# Antibody design against an H-type lectin domain protein from Pseudoruegeria

Target sequence: MKDEVIRTPFIQQLLHLSSSSAVISATDELFNHVDTGDYMWTGDGERRVEMNFIFKQPFLDVPVMSIALSGADADQSTNLRFNLSAENVTATGFTAVFLTWDNTHIARASVSWTAIGPIAQPGAGRTSKTKG

Starting antibody Fv, numbered sequentially along each chain: VH: EVQLQQSGPELVKPGASVKISCKTSGYTFTKGLMYWVKQSLGKSLEWIGGNSPYSGKTTYKQFFKGKATLTVDKSSSTAYMELRSLTSEDSAVYYCARFGLIDGKKSEFWGQGTSVTVSS VL: DIVMTQSQKFMSTSVGDRVSVTCKSSQNVHSVLAWYQQKPGQSPKALIYSASTRYSGVPDHFTGSGSGTDFTLTISNVQSADLAEYFCQQRDVDSSTFGGGTKLEIK

Predicted structure:
């Protein structure tokens, strides 16, 4: 009998590149449909999984997005088909979209995304760091 | 043994609504996919819509949007389809069906059908 | 909507023969086509998915073939139990559609 560990998916890491720019990224499992028999595994035709993300810190303007597959488990008896994209990108968030089609069956997939963009500078006249 | 047991025949008047039930036994209700099909006398099958009992996603064929409402009750392992504003063109046999997996292989299970007759 | 056409509404055959039920889609549905058998008074039974893959428990004298727009269900060594109507279904898009059906009669 499984006891499900409750965790927060897609823990976001923030790295300041400068006083005016930052990187936010996260990596996690986007879906697991083989254990539930859900549509990415048991269904046919065009199918998609979407997940909305809110950046842990908003950017000043729309960031540049990169999103990539970091892992996949798929049926070996059919061709692997997918498209992975970051859509509706704003200064506050975006939607990850994993699309498959035809007779492809995908058991589970993990993705990694990275947002790079401008952040608000600290107020004028402040030092960027004080020694403690 | 997997069974999808549908509610019994309905004889109703135009303008009324009907709610058809589809109870799953012998298979985990939240696994796989559920869908509904209409078969009018002497006609082919028409896909109405479907849902994923686990994720709650529901899709309708455009023609049936506003006519059919698909819901699930996980606690009773039962899916429902409500048809509203019935006309004689809604008279048909309605099936529930679902995709599933048995020992890693695709399986498809069908209910016995529910006859709906709309008399004017 | 994608129209699925089964041009033969009725087919007559004899036990032991080979028969082919055809299905044509109005546009490319890739390999996302299913076949169903419906015996009189019964619910449909799924035979084939992905154009050529049999569901578990389906006899191997049912064979599916084709891709794109032209699909065939072949029934080899026809048996009396194969008396039924056969439907194709495209599942490539959310608005899934069925063919009009082909009734197989056994002499």
């Amino acid at each position: 009998m499984k006891d499900e560990v409750i965790r927060t998916p897609f823990i976001q890491q923030l790295l300041h590149l400068s006083s005016s720019s930052a990187v936010i990224s996260a990596t996690d499992e986007l879906f697991n449909h083989v254990d539930t028999g859900d549509y990415m595994w048991t269904g046919d035709g065009e199918r998609r999984v979407e997940m909305n993300f809110i950046f842990k810190q908003p950017f000043l303007d729309v960031p540049v997005m990169s999103i990539a597959l970091s892992g996949a488990d798929a049926d070996q008896s059919t061709n692997l088909r997918f498209n992975l994209s970051a859509e509706n990108v704003t200064a506050t968030g975006f939607t990850a979209v994993f699309l498959t089609w035809d007779n492809t069956h995908i058991a589970r997939a993990s993705v990694s995304w990275t947002a790079i963009g401008p952040i608000a500078q600290p107020g004028a006249g402040r030092t960027s760091k004080t020694k403690g | 043994e997997v069974q999808l047991q549908q509610s019994g025949p309905e004889l109703v008047k135009p303008g009324a609504s009907v709610k058809i039930s589809c109870k799953t036994s012998g298979y985990t209700f939240t696994k796989g996919l559920m869908y509904w099909v209409k078969q009018s006398l002497g006609k082919s099958l028409e896909w109405i819509g479907g849902n994923s009992p686990y994720s709650g996603k529901t899709t309708y064929k455009q023609f049936f949007k506003g006519k059919a409402t698909l819901t699930v009750d996980k606690s009773s392992s039962t899916a429902y389809m409500e048809l509203r504003s019935l006309t004689s063109e809604d008279s048909a046999v309605y099936y529930c069906a679902r995709f599933g997996l048995i020992d890693g292989k695709k399986s498809e299970f069908w209910g016995q059908g529910t006859s709906v007759t709309v008399s004017s | 909507d994608i129209v699925m056409t089964q041009s033969q509404k009725f087919m007559s055959t004899s036990v032991g023969d080979r028969v082919s039920v055809t299905c044509k889609s109005s546009q490319n549905v890739h390999s996302v086509l299913a076949w169903y058998q419906q015996k009189p008074g019964q619910s449909p039974k799924a035979l084939i998915y992905s154009a050529s893959t049999r569901y578990s428990g389906v006899p191997d004298h049912f064979t599916g073939s084709g891709s794109g727009t032209d699909f065939t269900l072949t029934i080899s060594n026809v048996q009396s139990a194969d008396l039924a109507e056969y439907f194709c279904q495209q599942r490539d898009v959310d608005s899934s559609t069925f063919g009009g059906g082909t009734k197989l009669e056994i002499k």

All structures and binding outcomes here are computed predictions, not experimental measurements.

## The heavy-chain loops and light CDR2

Problem: If we introduce heavy Phe99Lys and Lys106Arg, both in CDR3, should we expect the binder to improve?

Solution: Yes, a large improvement is expected, and this mutant becomes the current lead. Heavy Phe99 only grazes target Thr42, whereas lysine forms a salt bridge with target Asp44. Heavy position 106 gives up target Asp44 and Thr42, keeps its hydrogen bond to His105, and gains a salt bridge with Asp75 and a hydrogen bond to the Trp41 backbone. Pairing both aspartates with positive charges plausibly helps, though neither replacement is tested alone.

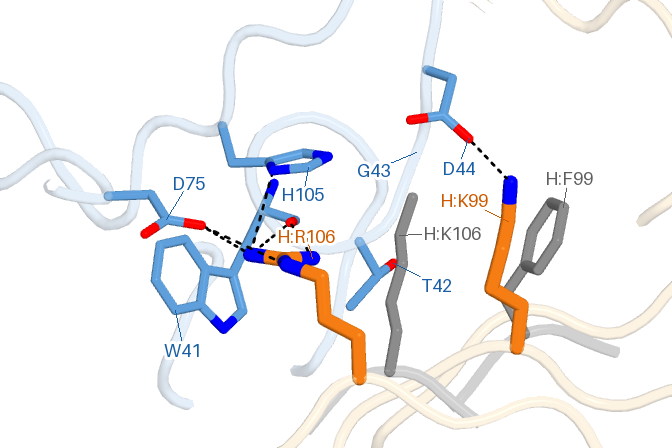
Heavy Phe99Lys and Lys106Arg (old side chains gray, new orange) near target Trp41, Asp44, Asp75 and His105 (blue). Only one of the repeated predictions is pictured each time, with dashes for its possible hydrogen bonds; only those that persist from model to model count as bonds in the text.

Problem: Suppose heavy Leu33Arg in CDR1 and heavy Leu101Tyr in CDR3 are introduced. What happens to binding?

Solution: It is predicted to weaken greatly, with no reliable binding pose. In the current lead, heavy Leu33 rests against target Asp38, Tyr39 and Thr42, and heavy Leu101 against target Trp41. Larger, more polar side chains may disrupt either patch.

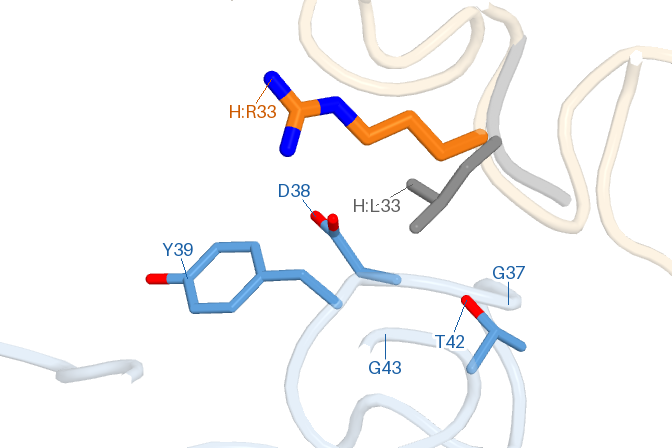
Heavy Leu33Arg, overlaid on the earlier pose, near target Asp38, Tyr39 and Thr42.

Problem: Light Ser50Gln, in CDR2: good idea or bad idea for binding?

Solution: Bad idea; predicted binding drops. Both side chains contact target Asn103, but light Ser31 loses its backbone hydrogen bond to target Asp102. The longer glutamine may nudge the neighboring loop.

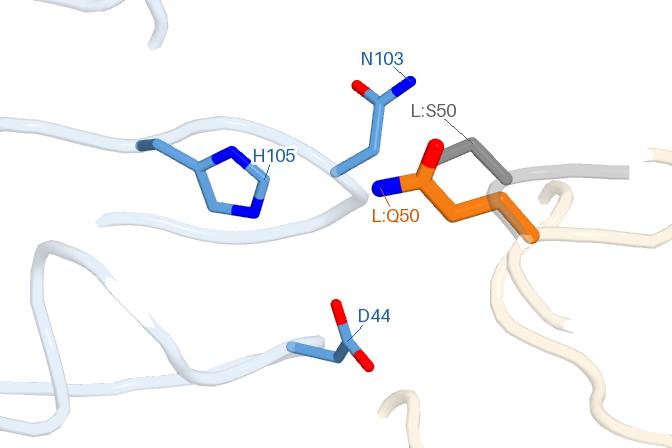
Light Ser50Gln near target Asp44, Asn103 and His105.

Problem: If we combine heavy Leu33Arg with heavy Ser55Thr in CDR2, should we expect improvement?

Solution: No, expect a steep decline. The mutant cannot be placed with confidence. It alters both the leucine packing and a serine that hydrogen-bonds to target Asp38. Threonine retains a hydroxyl, so suspicion falls on the recurring arginine, without proof.

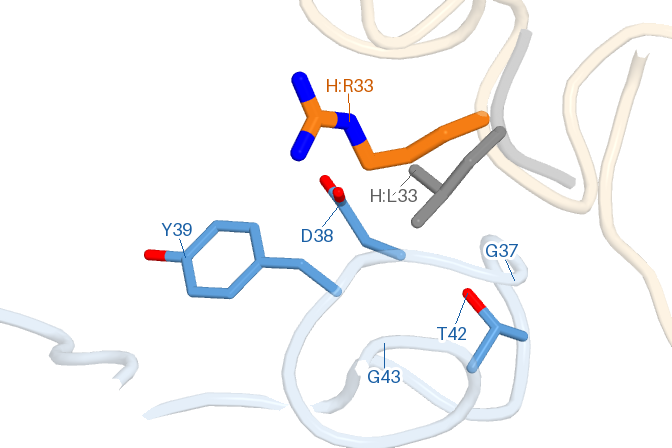
Heavy Leu33Arg beside target Asp38, Tyr39 and Thr42.

Problem: Suppose we make heavy Lys31Gln in CDR1 and heavy Gly100Ser in CDR3. How does binding respond?

Solution: It is expected to weaken. Glutamine keeps the contact with target Thr36 and adds a hydrogen bond to the target Asp35 backbone. Glycine just brushes target Thr42, while serine finds no stable partner. These contacts do not explain the decline.

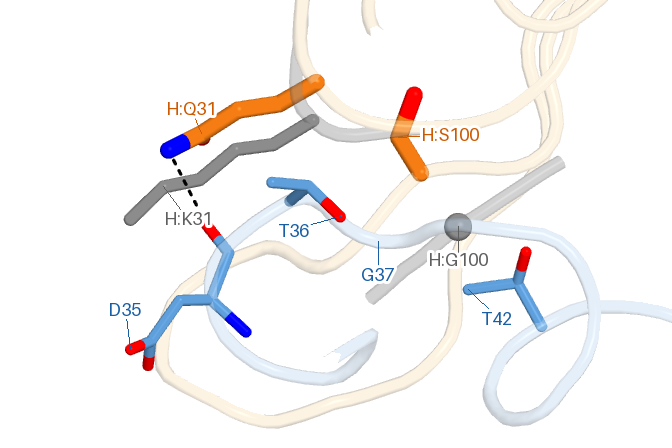
Heavy Lys31Gln and Gly100Ser near target Asp35, Thr36 and Thr42.

## Around target Asp44

Problem: Heavy Gly32Arg in CDR1 with light Arg91Ile in CDR3: good idea or bad?

Solution: Bad idea; modelled binding falls sharply. Heavy position 32 loses its backbone hydrogen bond with target Gly37, and light position 91 its salt bridge with target Asp44. The binder shifts: heavy Ser52 releases target Asp38, and heavy Tyr54 moves from target Thr36 to Glu46 and Arg48. Crowding where glycine sat, the lost charge pair, or both could be responsible.

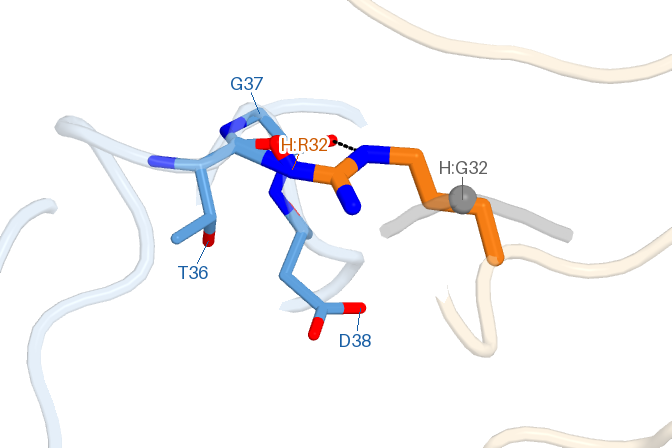
Heavy Gly32Arg near target Thr36, Gly37 and Asp38, with the old binder overlaid on the new pose.

Problem: If we introduce heavy Lys99Phe with light Val32Ala in CDR1, should the binder improve?

Solution: No, expect a large decline, and no dependable pose. Phenylalanine cannot supply lysine's salt bridge to target Asp44, while alanine shortens a side chain that touches target Asp44 and Asp102. This pair alone cannot separate the two effects.

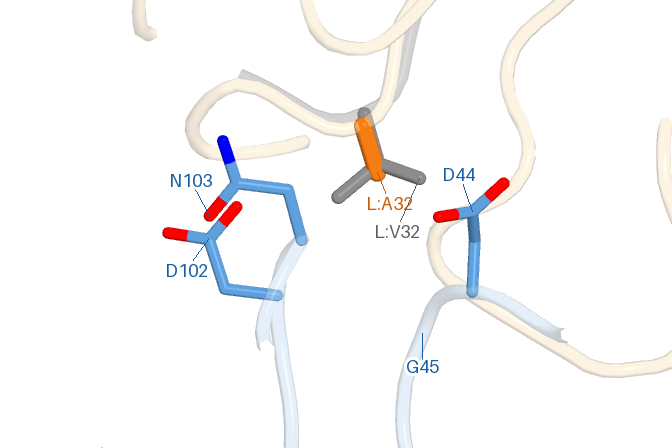
Light Val32Ala near target Asp44, Gly45, Asp102 and Asn103.

Problem: Suppose heavy Lys99Gly and Leu101Ser go in together. What happens to binding?

Solution: It is predicted to become much weaker, with the pose left uncertain. Glycine removes the charge facing target Asp44, and serine removes the nonpolar surface against target Trp41. Both mutants that give up heavy Lys99 fare poorly, suggesting that its salt bridge matters, although each carries another replacement.

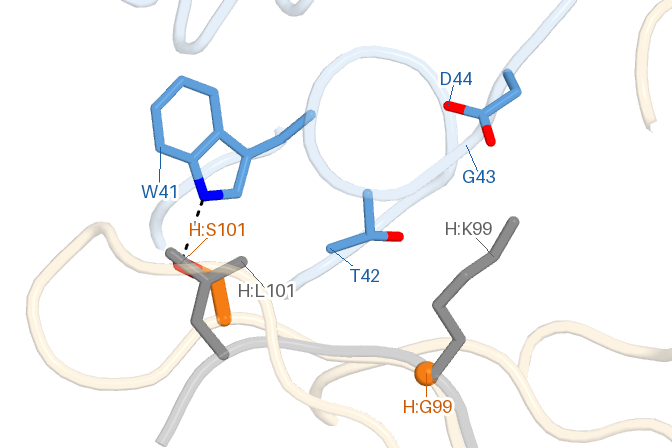
Heavy Lys99Gly and Leu101Ser near target Trp41 and Asp44.

## Light CDR3 and CDR1

Problem: Light Asp92Ser, in CDR3: good idea or bad idea?

Solution: Good idea; predicted affinity rises, and this mutant becomes the current lead. The backbone hydrogen bond with target Glu46 persists, and heavy Leu33 loses contact with target Asp38, so the contacts offer no clear explanation. Removing a negative charge may ease repulsion near target Glu46 and Asp102.

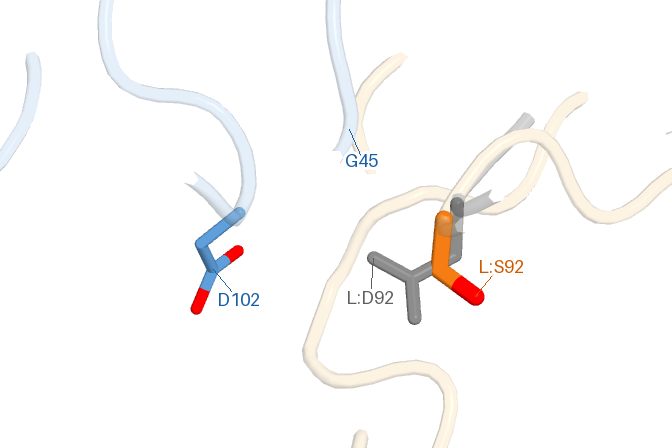
Light Asp92Ser near target Gly45 and Asp102.

Problem: If we introduce light Val32Ala alone, should we expect improvement?

Solution: No, expect no meaningful change, so the current lead stays. Valine touches target Asp44, Gly45 and Asp102; alanine touches target Asn103 instead. Light His30 and Ser31 gain hydrogen bonds to target Asp102 and Asn103, respectively, while light Ser31 and Ser92 lose backbone bonds to target Asp102 and Glu46. The trades apparently cancel, which points to heavy Lys99Phe as the likelier cause of the earlier pair's decline.

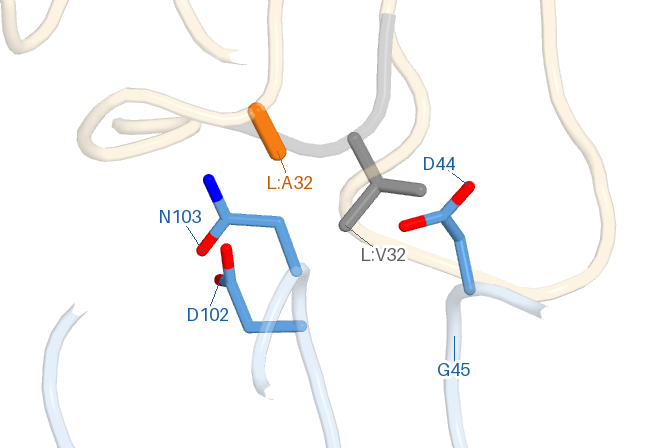
Light Val32Ala beside target Asp44, Gly45, Asp102 and Asn103.

Problem: Suppose heavy Ser55Met and light Val32His are introduced. How does binding change?

Solution: A severe weakening is predicted, and no trustworthy pose emerges. Methionine lacks the hydroxyl that bonds to target Asp38, and histidine may be too bulky for valine's place by target Asp44, Gly45 and Asp102. Either could account for the loss.

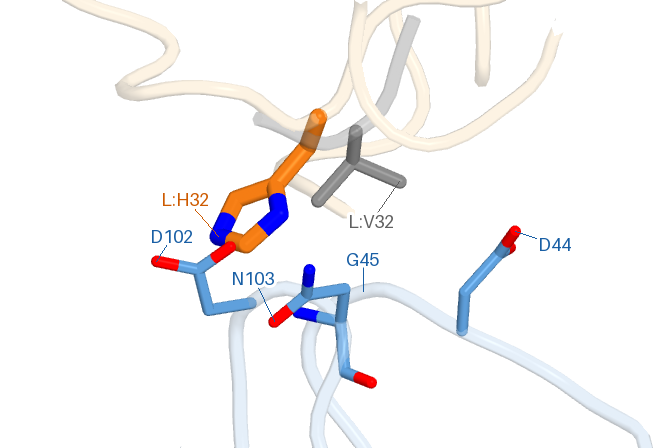
Light Val32His, overlaid on the earlier pose, near target Asp44, Gly45 and Asp102.

## Along target Thr36 to Tyr39

Problem: Heavy Lys31Leu with light Arg91His: good or bad for binding?

Solution: Bad; computed binding drops steeply, and the mutant's placement is unresolved. In the current lead, heavy Lys31 lies against target Gly37, and light Arg91 forms a salt bridge with target Asp44. Leucine is neutral and histidine mostly so, which probably reduces attraction to this acidic surface.

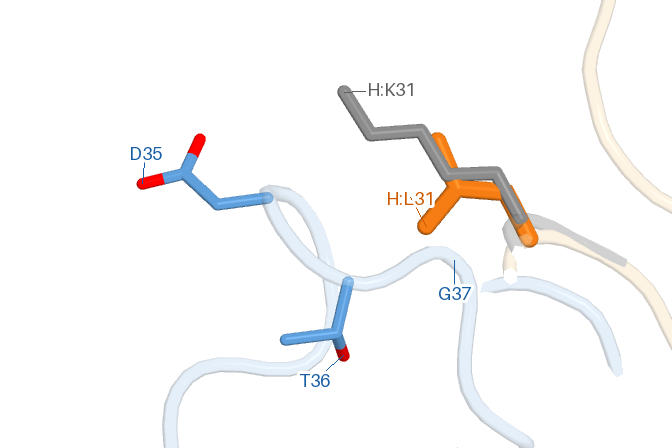
Heavy Lys31Leu, overlaid on the earlier pose, near target Asp35, Thr36 and Gly37.

Problem: If we introduce heavy Leu33Ser with heavy Tyr54Phe in CDR2, should we expect a gain?

Solution: No, expect a major decline, with no convincing pose. The leucine contacts target Tyr39, and the tyrosine target Thr36. Phenylalanine keeps the ring, so lost leucine packing seems the likelier cause, but the missing tyrosine hydroxyl could also matter.

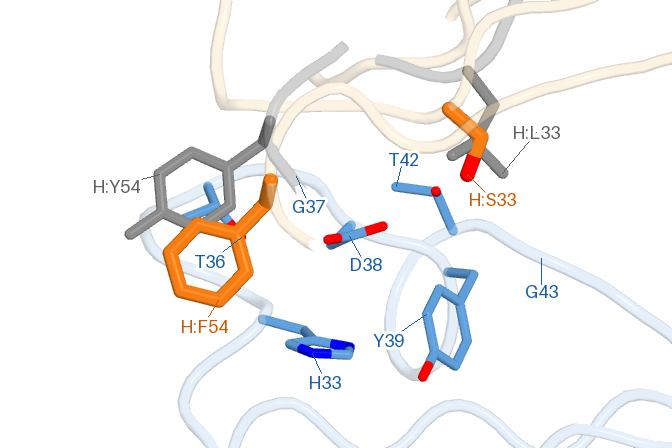
Heavy Leu33Ser and Tyr54Phe near target Thr36, Asp38 and Tyr39.

Problem: Suppose we pair heavy Lys57Tyr in CDR2 with light Val32Ala. What happens to binding?

Solution: It is predicted to improve, and both replacements enter the current lead. Tyrosine, like lysine, rests on target Tyr39, and alanine again meets target Asn103. Among other shifts, heavy Gly32 moves its backbone hydrogen bond from target Gly37 to Thr36, light His30 gains a bond to target Asp102, and light Arg91 loses its salt bridge. Since the alanine alone changes little, the tyrosine probably supplies the gain in this pairing, perhaps through aromatic packing.

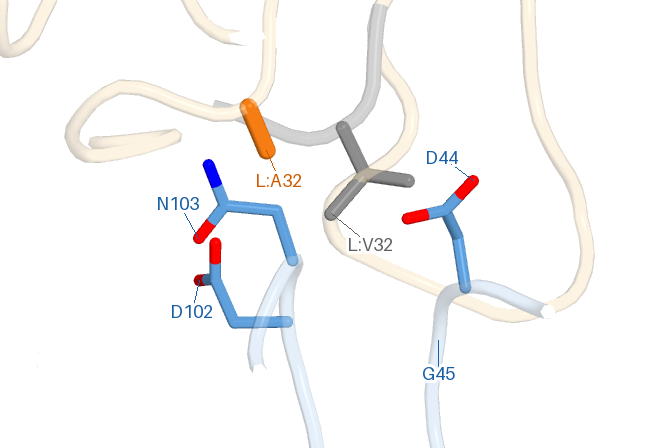
Light Val32Ala with target Asp44, Gly45, Asp102 and Asn103.

## The whole interface

The best design carries heavy Lys57Tyr, Phe99Lys and Lys106Arg with light Val32Ala and Asp92Ser. It is predicted to bind far better than the start, with a confidently modelled interface.

Final sequence: VH: EVQLQQSGPELVKPGASVKISCKTSGYTFTKGLMYWVKQSLGKSLEWIGGNSPYSGYTTYKQFFKGKATLTVDKSSSTAYMELRSLTSEDSAVYYCARKGLIDGKRSEFWGQGTSVTVSS VL: DIVMTQSQKFMSTSVGDRVSVTCKSSQNVHSALAWYQQKPGQSPKALIYSASTRYSGVPDHFTGSGSGTDFTLTISNVQSADLAEYFCQQRSVDSSTFGGGTKLEIK

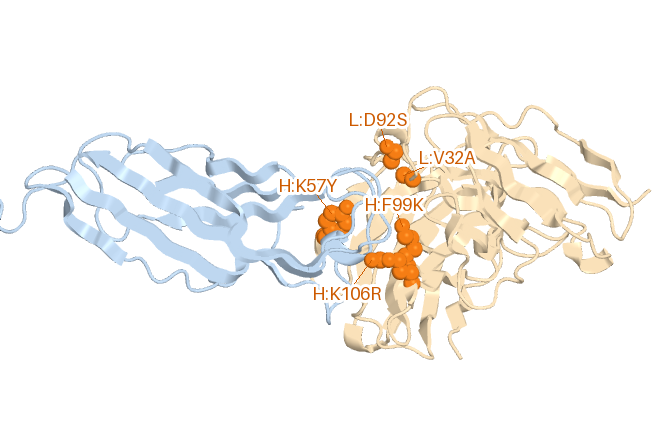
The final complex, with the target pale blue, the binder pale orange and the changed side chains as orange spheres.

The predictions favor positive side chains at heavy 99 and 106, facing target Asp44 and Asp75, and a small neutral one at light 92. They favor tyrosine at heavy 57 against target Tyr39, while light 32 accepts valine or alanine.

Paired replacements suggest, less firmly, keeping leucines at heavy 33 and 101 against target Tyr39 and Trp41, glycine at heavy 32 for close backbone contact, serine at heavy 55 for target Asp38, and arginine at light 91. The predictions discourage stripping positive charge, making those leucines polar, or adding bulk at heavy 32, light 32 or light 50.